Nanobody Design Against Mevalonate Kinase

The target is mevalonate kinase from Methanosarcinales: MITTCAAPGKIYLFGEHAVVYGEHAIACAVELRTRVAVKRSNDISISSNIGTTGLDFQMHPYVSSAIQKLGSPDVSIEITSRIPVGSGLGSSAAVTVATLEAINIECGLGYDKTNIAKMAHEIEQTVQGAASPTDTFVSTFGGVVEIPSRKKLDILDCGIVIGNTNKGASPKKNRTTCKTGSPT

The starting nanobody, numbered sequentially like the target, is: QVQLVESGGGLVQAGGSLRLSCAASGLTGPFYLMGWFRQAPGKEREFVAAISRGGSTGYADSVKGRFTISRDNSKNTQYLQMNSLKPEDTAVYYCAAATKPGSGGLADLEYWGQGTQVTVSS

In silico complex, binder last:
């Protein structure tokens, strides 16, 4: 069995700096995605653009932390991401959420999306020292979100262009999606 | 300004060895991640090897067991020992580095060298 989950990045539509001053902000999920494929295995293996490792908190810190958080099951993981690193589009949150959800489904752990978002936030705090729960909430649930309430807002029916990517962003219901299937 | 300079490339016969070096300047502390990528004519750039600040390593399947990456944090230098070279290893080899943790499998490599040619003849 292989479970593949894809999680979106995010942008702030309004008020990114205003959150520091206690004002409201609005964030939404974008189409750019990280995909994580998980299958059961005889040991732990993580494959990405920087090679294959076992559990390794230096080379694959987010994925290794997610595996450990979920009880260190023996899984083989393959990561593919379309989110440009350094873009501010939440690439660490996307890989964290997709990894947690893919393991959750493949191993039948029964966590809901609220559990996944909370665990993803905790992992980001551990790896990078400080993290906004907005990134992991948006990567988990998708949609458009008011800050600080975290209320989901109605889906915007419009396109958003993100500079320098030549890709439009749709604020439609972008959220973590998963597929399962037998390898053939 | 951070600069990466590769050295040690050249021509070698199949089965031979080369050692690549990459020296960094313009940064006072060690990089979080350093690594090597290569690009053969007509192909896309591909991952070869990486090493973290703490010494953990990753390799492409095609080089595992033949190549060894290491680093000297006191000199801000990394090395790629390439043994049992094959004609398929012929490429321009690029040194790369990052100052922040990678996002789970994409290369977050902010800095790149100019490249050094490695040619493996049959």
């Amino acid at each position: 069995m292989i479970t593949t989950c894809a999680a979106p990045g995010k942008i702030y539509l309004f008020g990114e700096h205003a959150v520091v001053y206690g004002e409201h902000a609005i964030a939404c999920a974008v189409e750019l995605r990280t995909r994580v494929a998980v299958k059961r295995s005889n040991d732990i293996s993580i494959s990405s653009n920087i090679g294959t490792t076992g559990l390794d908190f230096q080379m694959h810190p987010y994925v290794s932390s997610a595996i450990q958080k979920l009880g260190s099951p023996d899984v083989s993981i393959e990561i593919t991401s379309r989110i440009p690193v350094g873009s501010g589009l939440g690439s660490s949150a996307a890989v964290t959420v997709a990894t947690l959800e893919a393991i959750n489904i493949e191993c039948g752990l029964g966590y809901d999306k609220t559990n996944i978002a909370k665990m993803a936030h905790e992992i980001e705090q551990t790896v990078q020292g400080a993290a906004s729960p907005t990134d992991t909430f948006v990567s988990t649930f998708g949609g458009v979100v008011e800050i600080p309430s975290r209320k989901k807002l109605d889906i915007l029916d419009c396109g958003i262009v993100i500079g320098n990517t030549n890709k439009g962003a749709s604020p439609k219901k972008n959220r973590t999606t998963c597929k399962t299937g037998s390898p053939t | 300004q951070v600069q990466l300079v590769e050295s040690g490339g050249g021509l070698v016969q199949a089965g031979g060895s080369l050692r690549l070096s990459c020296a960094a300047s313009g940064l006072t502390g060690p990089f979080y991640l350093m690594g090597w990528f290569r690009q053969a004519p007509g192909k896309e750039r591909e991952f070869v090897a990486a090493i973290s600040r703490g010494g953990s390593t990753g390799y492409a399947d095609s080089v595992k067991g033949r190549f060894t990456i290491s680093r000297d944090n006191s000199k801000n230098t990394q090395y790629l020992q390439m043994n049992s070279l094959k004609p398929e290893d012929t490429a321009v080899y690029y040194c790369a580095a990052a100052t922040k943790p990678g996002s789970g499998g994409l290369a977050d490599l902010e800095y790149w060298g100019q490249g050094t040619q490695v040619t493996v003849s049959s």

All structures and binding effects here are model predictions, and experiments might show otherwise.

The first candidate changes S to H at position 52 and S to R at 56, both in CDR2, and G to R at 105 in CDR3. Predicted binding is greatly reduced. In the starting nanobody, S52 rests against target Q58, S56 hydrogen-bonds to target D56, and G105 grazes the target loop S48 to I50. The larger side chains may crowd these sites, but no reliable complex emerges to show how.

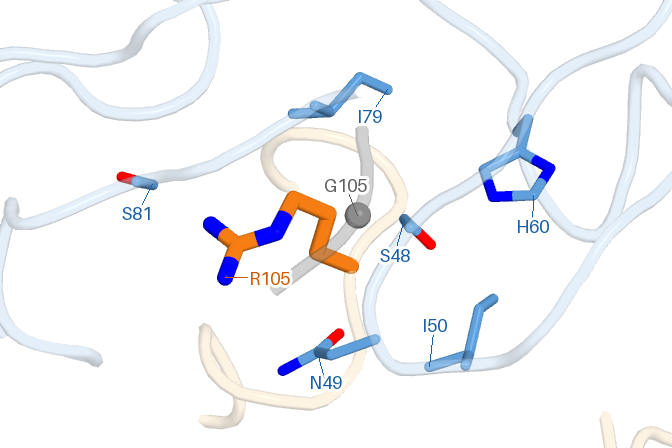
G to R at 105 near target S48, N49 and I50, with old side chains gray, new ones orange and target residues blue. In every panel, a dashed line is a polar contact in that particular model; some don't hold up in repeat predictions, and the text doesn't count them.

Changing P to L at position 101 and S to R at 103 reduces predicted binding. Binder P101 lies lightly against target P61 and V127, and S103 sits against target S91 and S92. The model cannot place this candidate with confidence, so the starting nanobody remains the parent sequence.

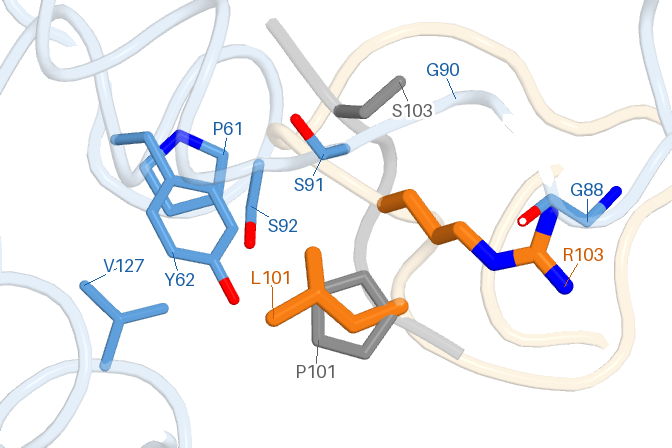
P to L at 101 and S to R at 103, with target P61, S91, S92 and V127.

With T to V at position 57 and A to D at 107, predicted binding is improved. Binder V57, like the threonine, only brushes target M59. D107 settles against target I83, where alanine made only glancing contacts nearby, and P101 now meets target Y62 and V127. Better seating of CDR3 may outweigh the loss of binder S56's hydrogen bond to target D56. Both replacements enter the parent sequence.

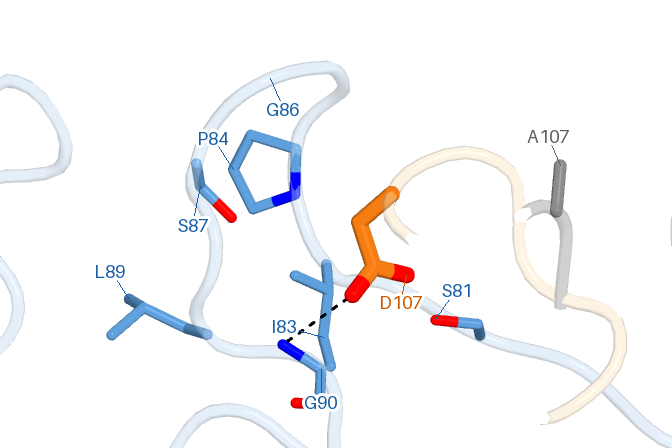
A to D at 107 near target I83 and G86, with the old binder overlaid on the new pose.

Next come S to A at position 52 and S to D at 103, and predicted binding is improved. Binder A52 stays against target Q58, although it gives up serine's hydrogen bond. Residue 103 moves from target V95 to the stretch H60 to V63, hydrogen-bonding to the backbone of Y62 and V63. A carboxylate suits exposed backbone NH groups, which may explain the gain, though neither replacement is tested alone. Both are kept.

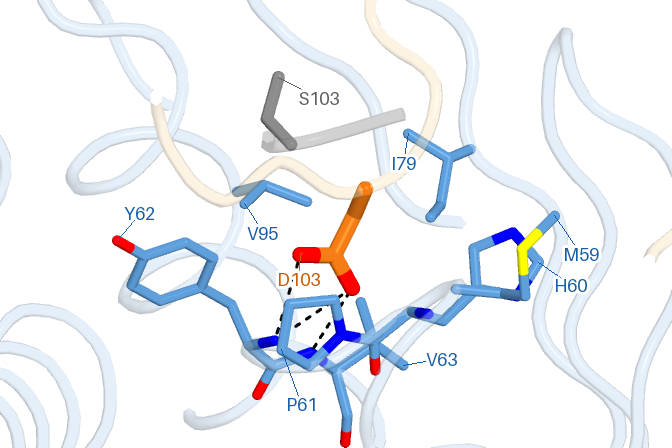
S to D at 103 beside target H60, P61, Y62 and V63.

Replacing Y with H at position 32 in CDR1, P with V at 101 and D with H at 107 sharply reduces predicted binding. Binder H32 loses tyrosine's hydrogen bond to the backbone of target Q58, and V101 leaves target Y62 and V127. In the parent sequence, D107 hydrogen-bonds to target G86 and S91, whereas H107 bonds through its backbone to target N49. The whole nanobody shifts, probably because several anchors go at once.

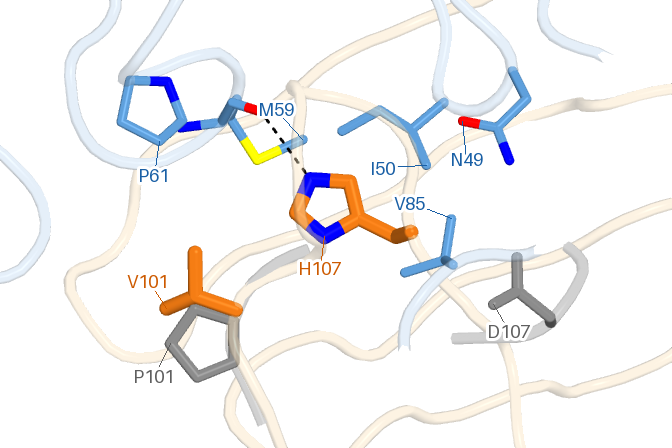
D to H at 107 and P to V at 101 near target N49, P61 and V85, with the old binder overlaid on the new pose.

For G to D at position 54 with D to Q at 103, predicted binding is greatly reduced, and no dependable complex results. Binder G54 normally offers a backbone hydrogen bond to target Q58. Glutamine at 103 is longer than aspartate and uncharged, so it may suit the target backbone at Y62 and V63 less well.

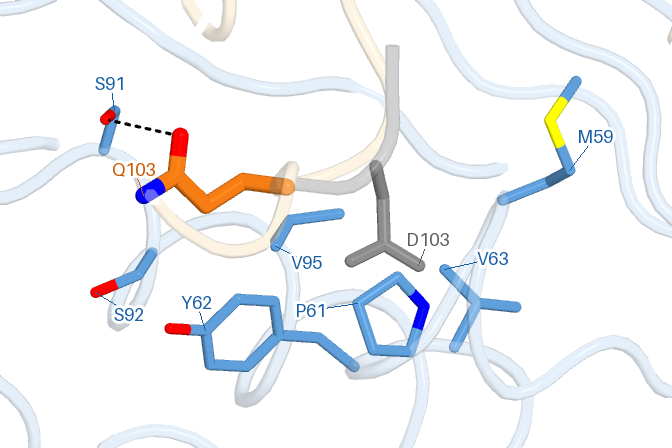
D to Q at 103 near target P61, Y62 and V63.

The next candidate carries G to L at position 54 and S to F at 56, and its predicted binding is much reduced. Binder L54 keeps the backbone bond to target Q58, and both new side chains lean on that residue. However, F56 loses serine's hydrogen bonds to target D56 and Q58, and binder G55 loses its own to Q58. Hydrophobic bulk appears a poor exchange for this polar network.

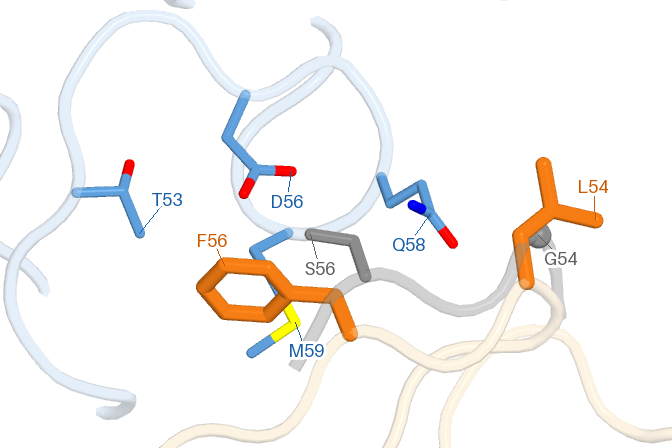
S to F at 56 and G to L at 54, with target D56, Q58 and M59.

Predicted binding with G to A at position 58, D to G at 103 and G to F at 104 is reduced. Binder A58, like the glycine, hardly reaches the target. F104 gains contact with target I79, V95 and their neighbors but loses the backbone bond to target N49, while G103 drops aspartate's hydrogen bonds. The new surface seemingly fails to repay these losses.

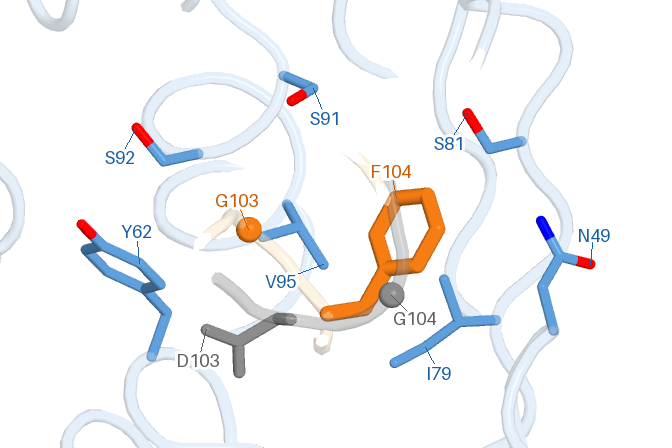
D to G at 103 and G to F at 104 near target N49, Y62, I79 and V95, with the old binder overlaid on the new pose.

Changing A to N at position 52, G to L at 55 and P to R at 101 greatly reduces predicted binding. The first two binder residues normally adjoin target Q58, and P101 lies against target Y62 and V127, an unpromising setting for a charge. The candidate's placement is too uncertain to reveal which replacement matters.

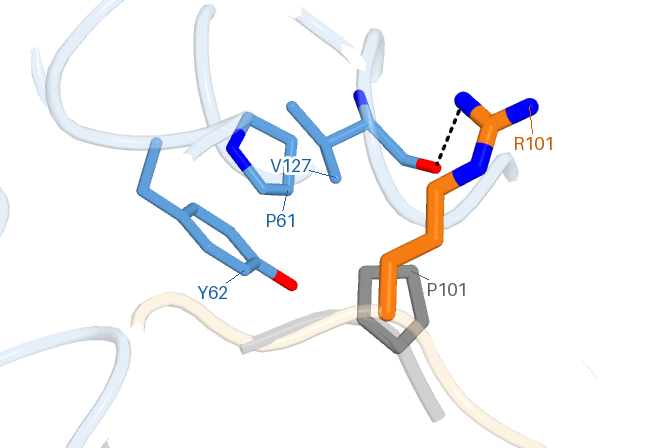
P to R at 101, with target P61, Y62 and V127.

When G changes to L at position 58, P to V at 101 and D to F at 103, predicted binding is strongly reduced. The model finds no convincing arrangement. One plausible cause is that phenylalanine cannot reproduce binder D103's side-chain hydrogen bonds to the target backbone.

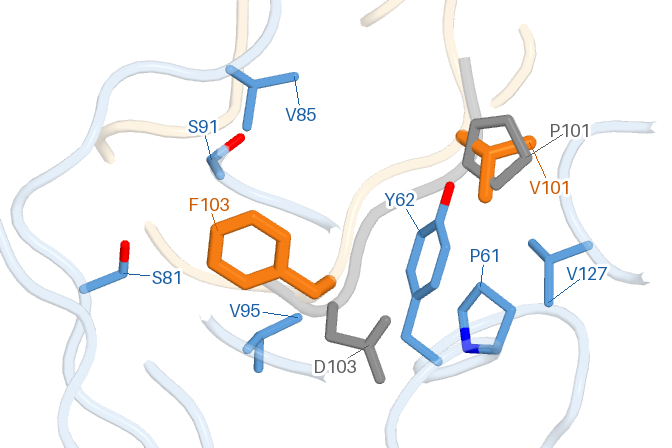
D to F at 103 and P to V at 101, with target P61, Y62, V95 and V127.

G to A at position 54 and S to D at 56 together reduce predicted binding. Both new residues touch target Q58, but binder positions 54 to 56 no longer hydrogen-bond to it. The binder's new aspartate also sits close to target D56, so like charges probably repel where serine made a hydrogen bond.

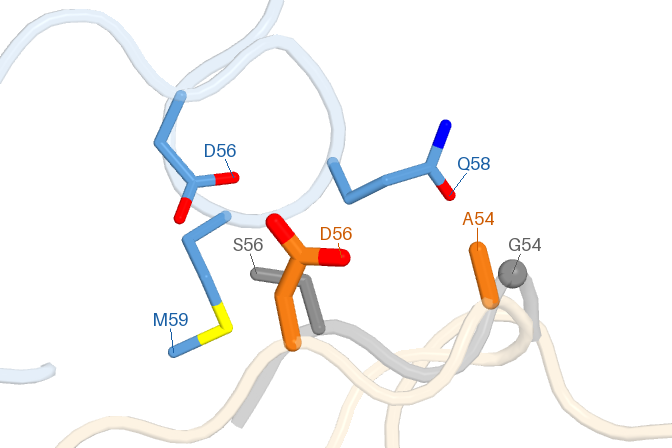
S to D at 56 and G to A at 54, with target D56, Q58 and M59.

Another candidate combines G to F at position 54, S to Y at 56 and D to W at 107. Predicted binding is severely reduced. The original residues hydrogen-bond to target D56, Q58, G86 and S91. Large rings may obstruct these close approaches, though the model gives no trustworthy structure to check.

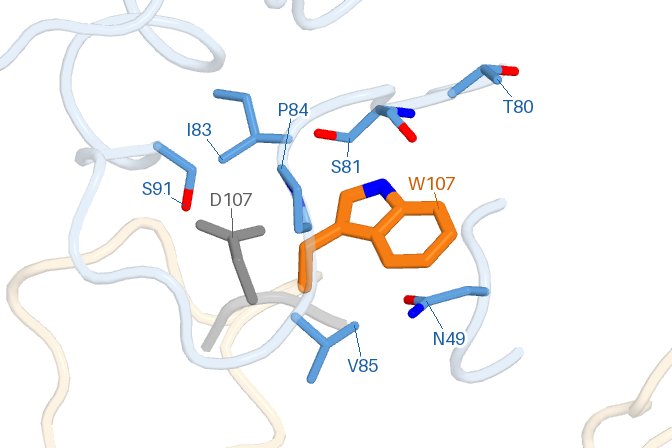
D to W at 107 near target I83, V85 and S91.

With G to E at position 55 and V to L at 57, predicted binding is greatly reduced. Binder L57 skims target M59 just as valine does. E55 makes no lasting contact, and positions 54 to 56 all lose their backbone bonds to target Q58, suggesting that this turn depends on the flexibility of glycine.

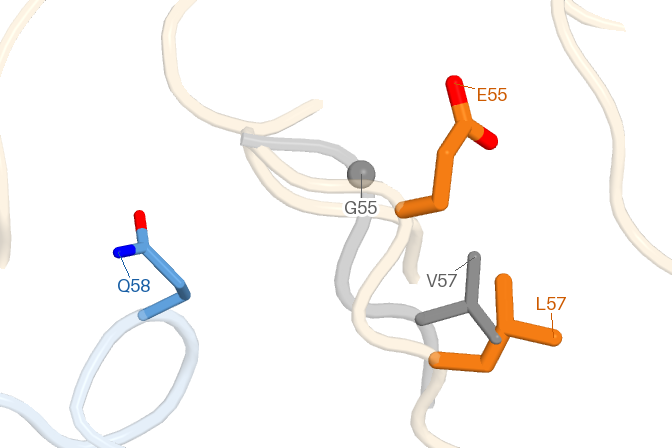
G to E at 55 and V to L at 57, with target Q58.

Changing G to P at position 102, G to L at 105 and L to G at 106 improves predicted binding. The glycines made only faint contact, whereas binder P102 nestles against target I50, M59 and P61, and L105 reaches target V95 while its backbone bonds to target N49. G106 trades leucine's contacts with target N49 and V85 for a backbone bond to target G86, and framework F37 gains contact with V85. These gains appear to outweigh losses that include binder Y32's bond to target Q58. All three replacements join the parent sequence.

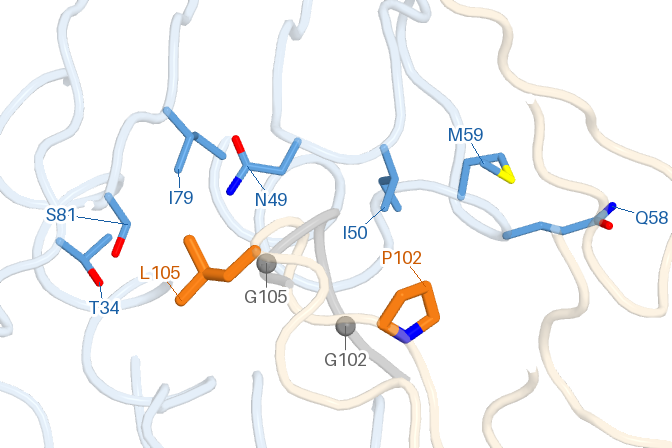
G to P at 102 and G to L at 105, with target N49, I50, M59 and I79.

A to L at position 50, P to V at 101 and D to N at 107 leave predicted binding greatly reduced. Binder L50 gains contact with target I50 and M59 as P102 loses it, suggesting competition for the same space. V101 touches more of the target than proline does. N107, however, lies against target I83 and lacks D107's hydrogen bonds to the backbone of target G88 and G90.

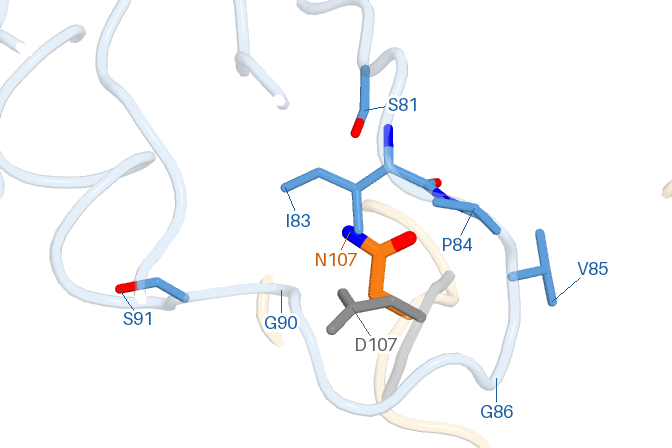
D to N at 107 near target I83, G86 and G90.

The best design carries A52, V57, P102, D103, L105, G106 and D107, and its predicted binding is greatly improved over the start, with a confidently modelled interface: QVQLVESGGGLVQAGGSLRLSCAASGLTGPFYLMGWFRQAPGKEREFVAAIARGGSVGYADSVKGRFTISRDNSKNTQYLQMNSLKPEDTAVYYCAAATKPPDGLGDDLEYWGQGTQVTVSS

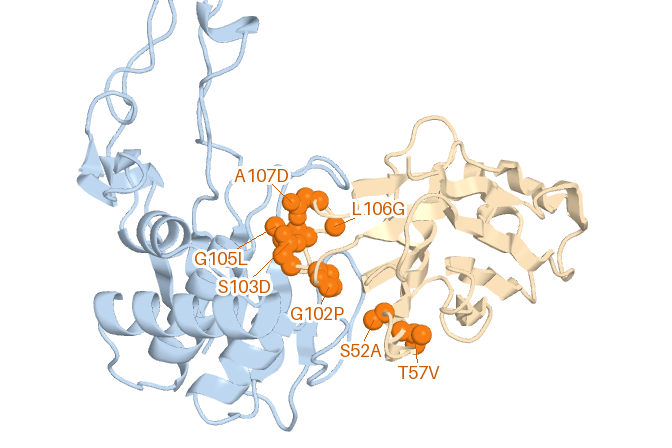
The final complex, with the target pale blue, the binder pale orange and side chains that differ from the start as orange spheres.

The predictions favor a compact CDR2 turn, with binder A52 against target Q58, G54 and G55 bonding to it through their backbones, and S56 bonding to both target D56 and Q58. In CDR3, they favor P101 against target V127, P102 against target I50, M59 and P61, and L105 against target V95. Binder G104 and G106 lay their backbones along the target loops at N49 and G86. Aspartate is preferred at 107, beside target G88 and G90, and at 103, which ends up against target S92. Binder L33, F37, F47 and W112 add hydrophobic contact around target M59, I50 and V85.

The predictions disfavor larger side chains at binder positions 52 and 54 to 56, a negative charge facing target D56, and giving up P101, D103 or D107. Because replacements always come in groups, each of these preferences is an inference from combinations.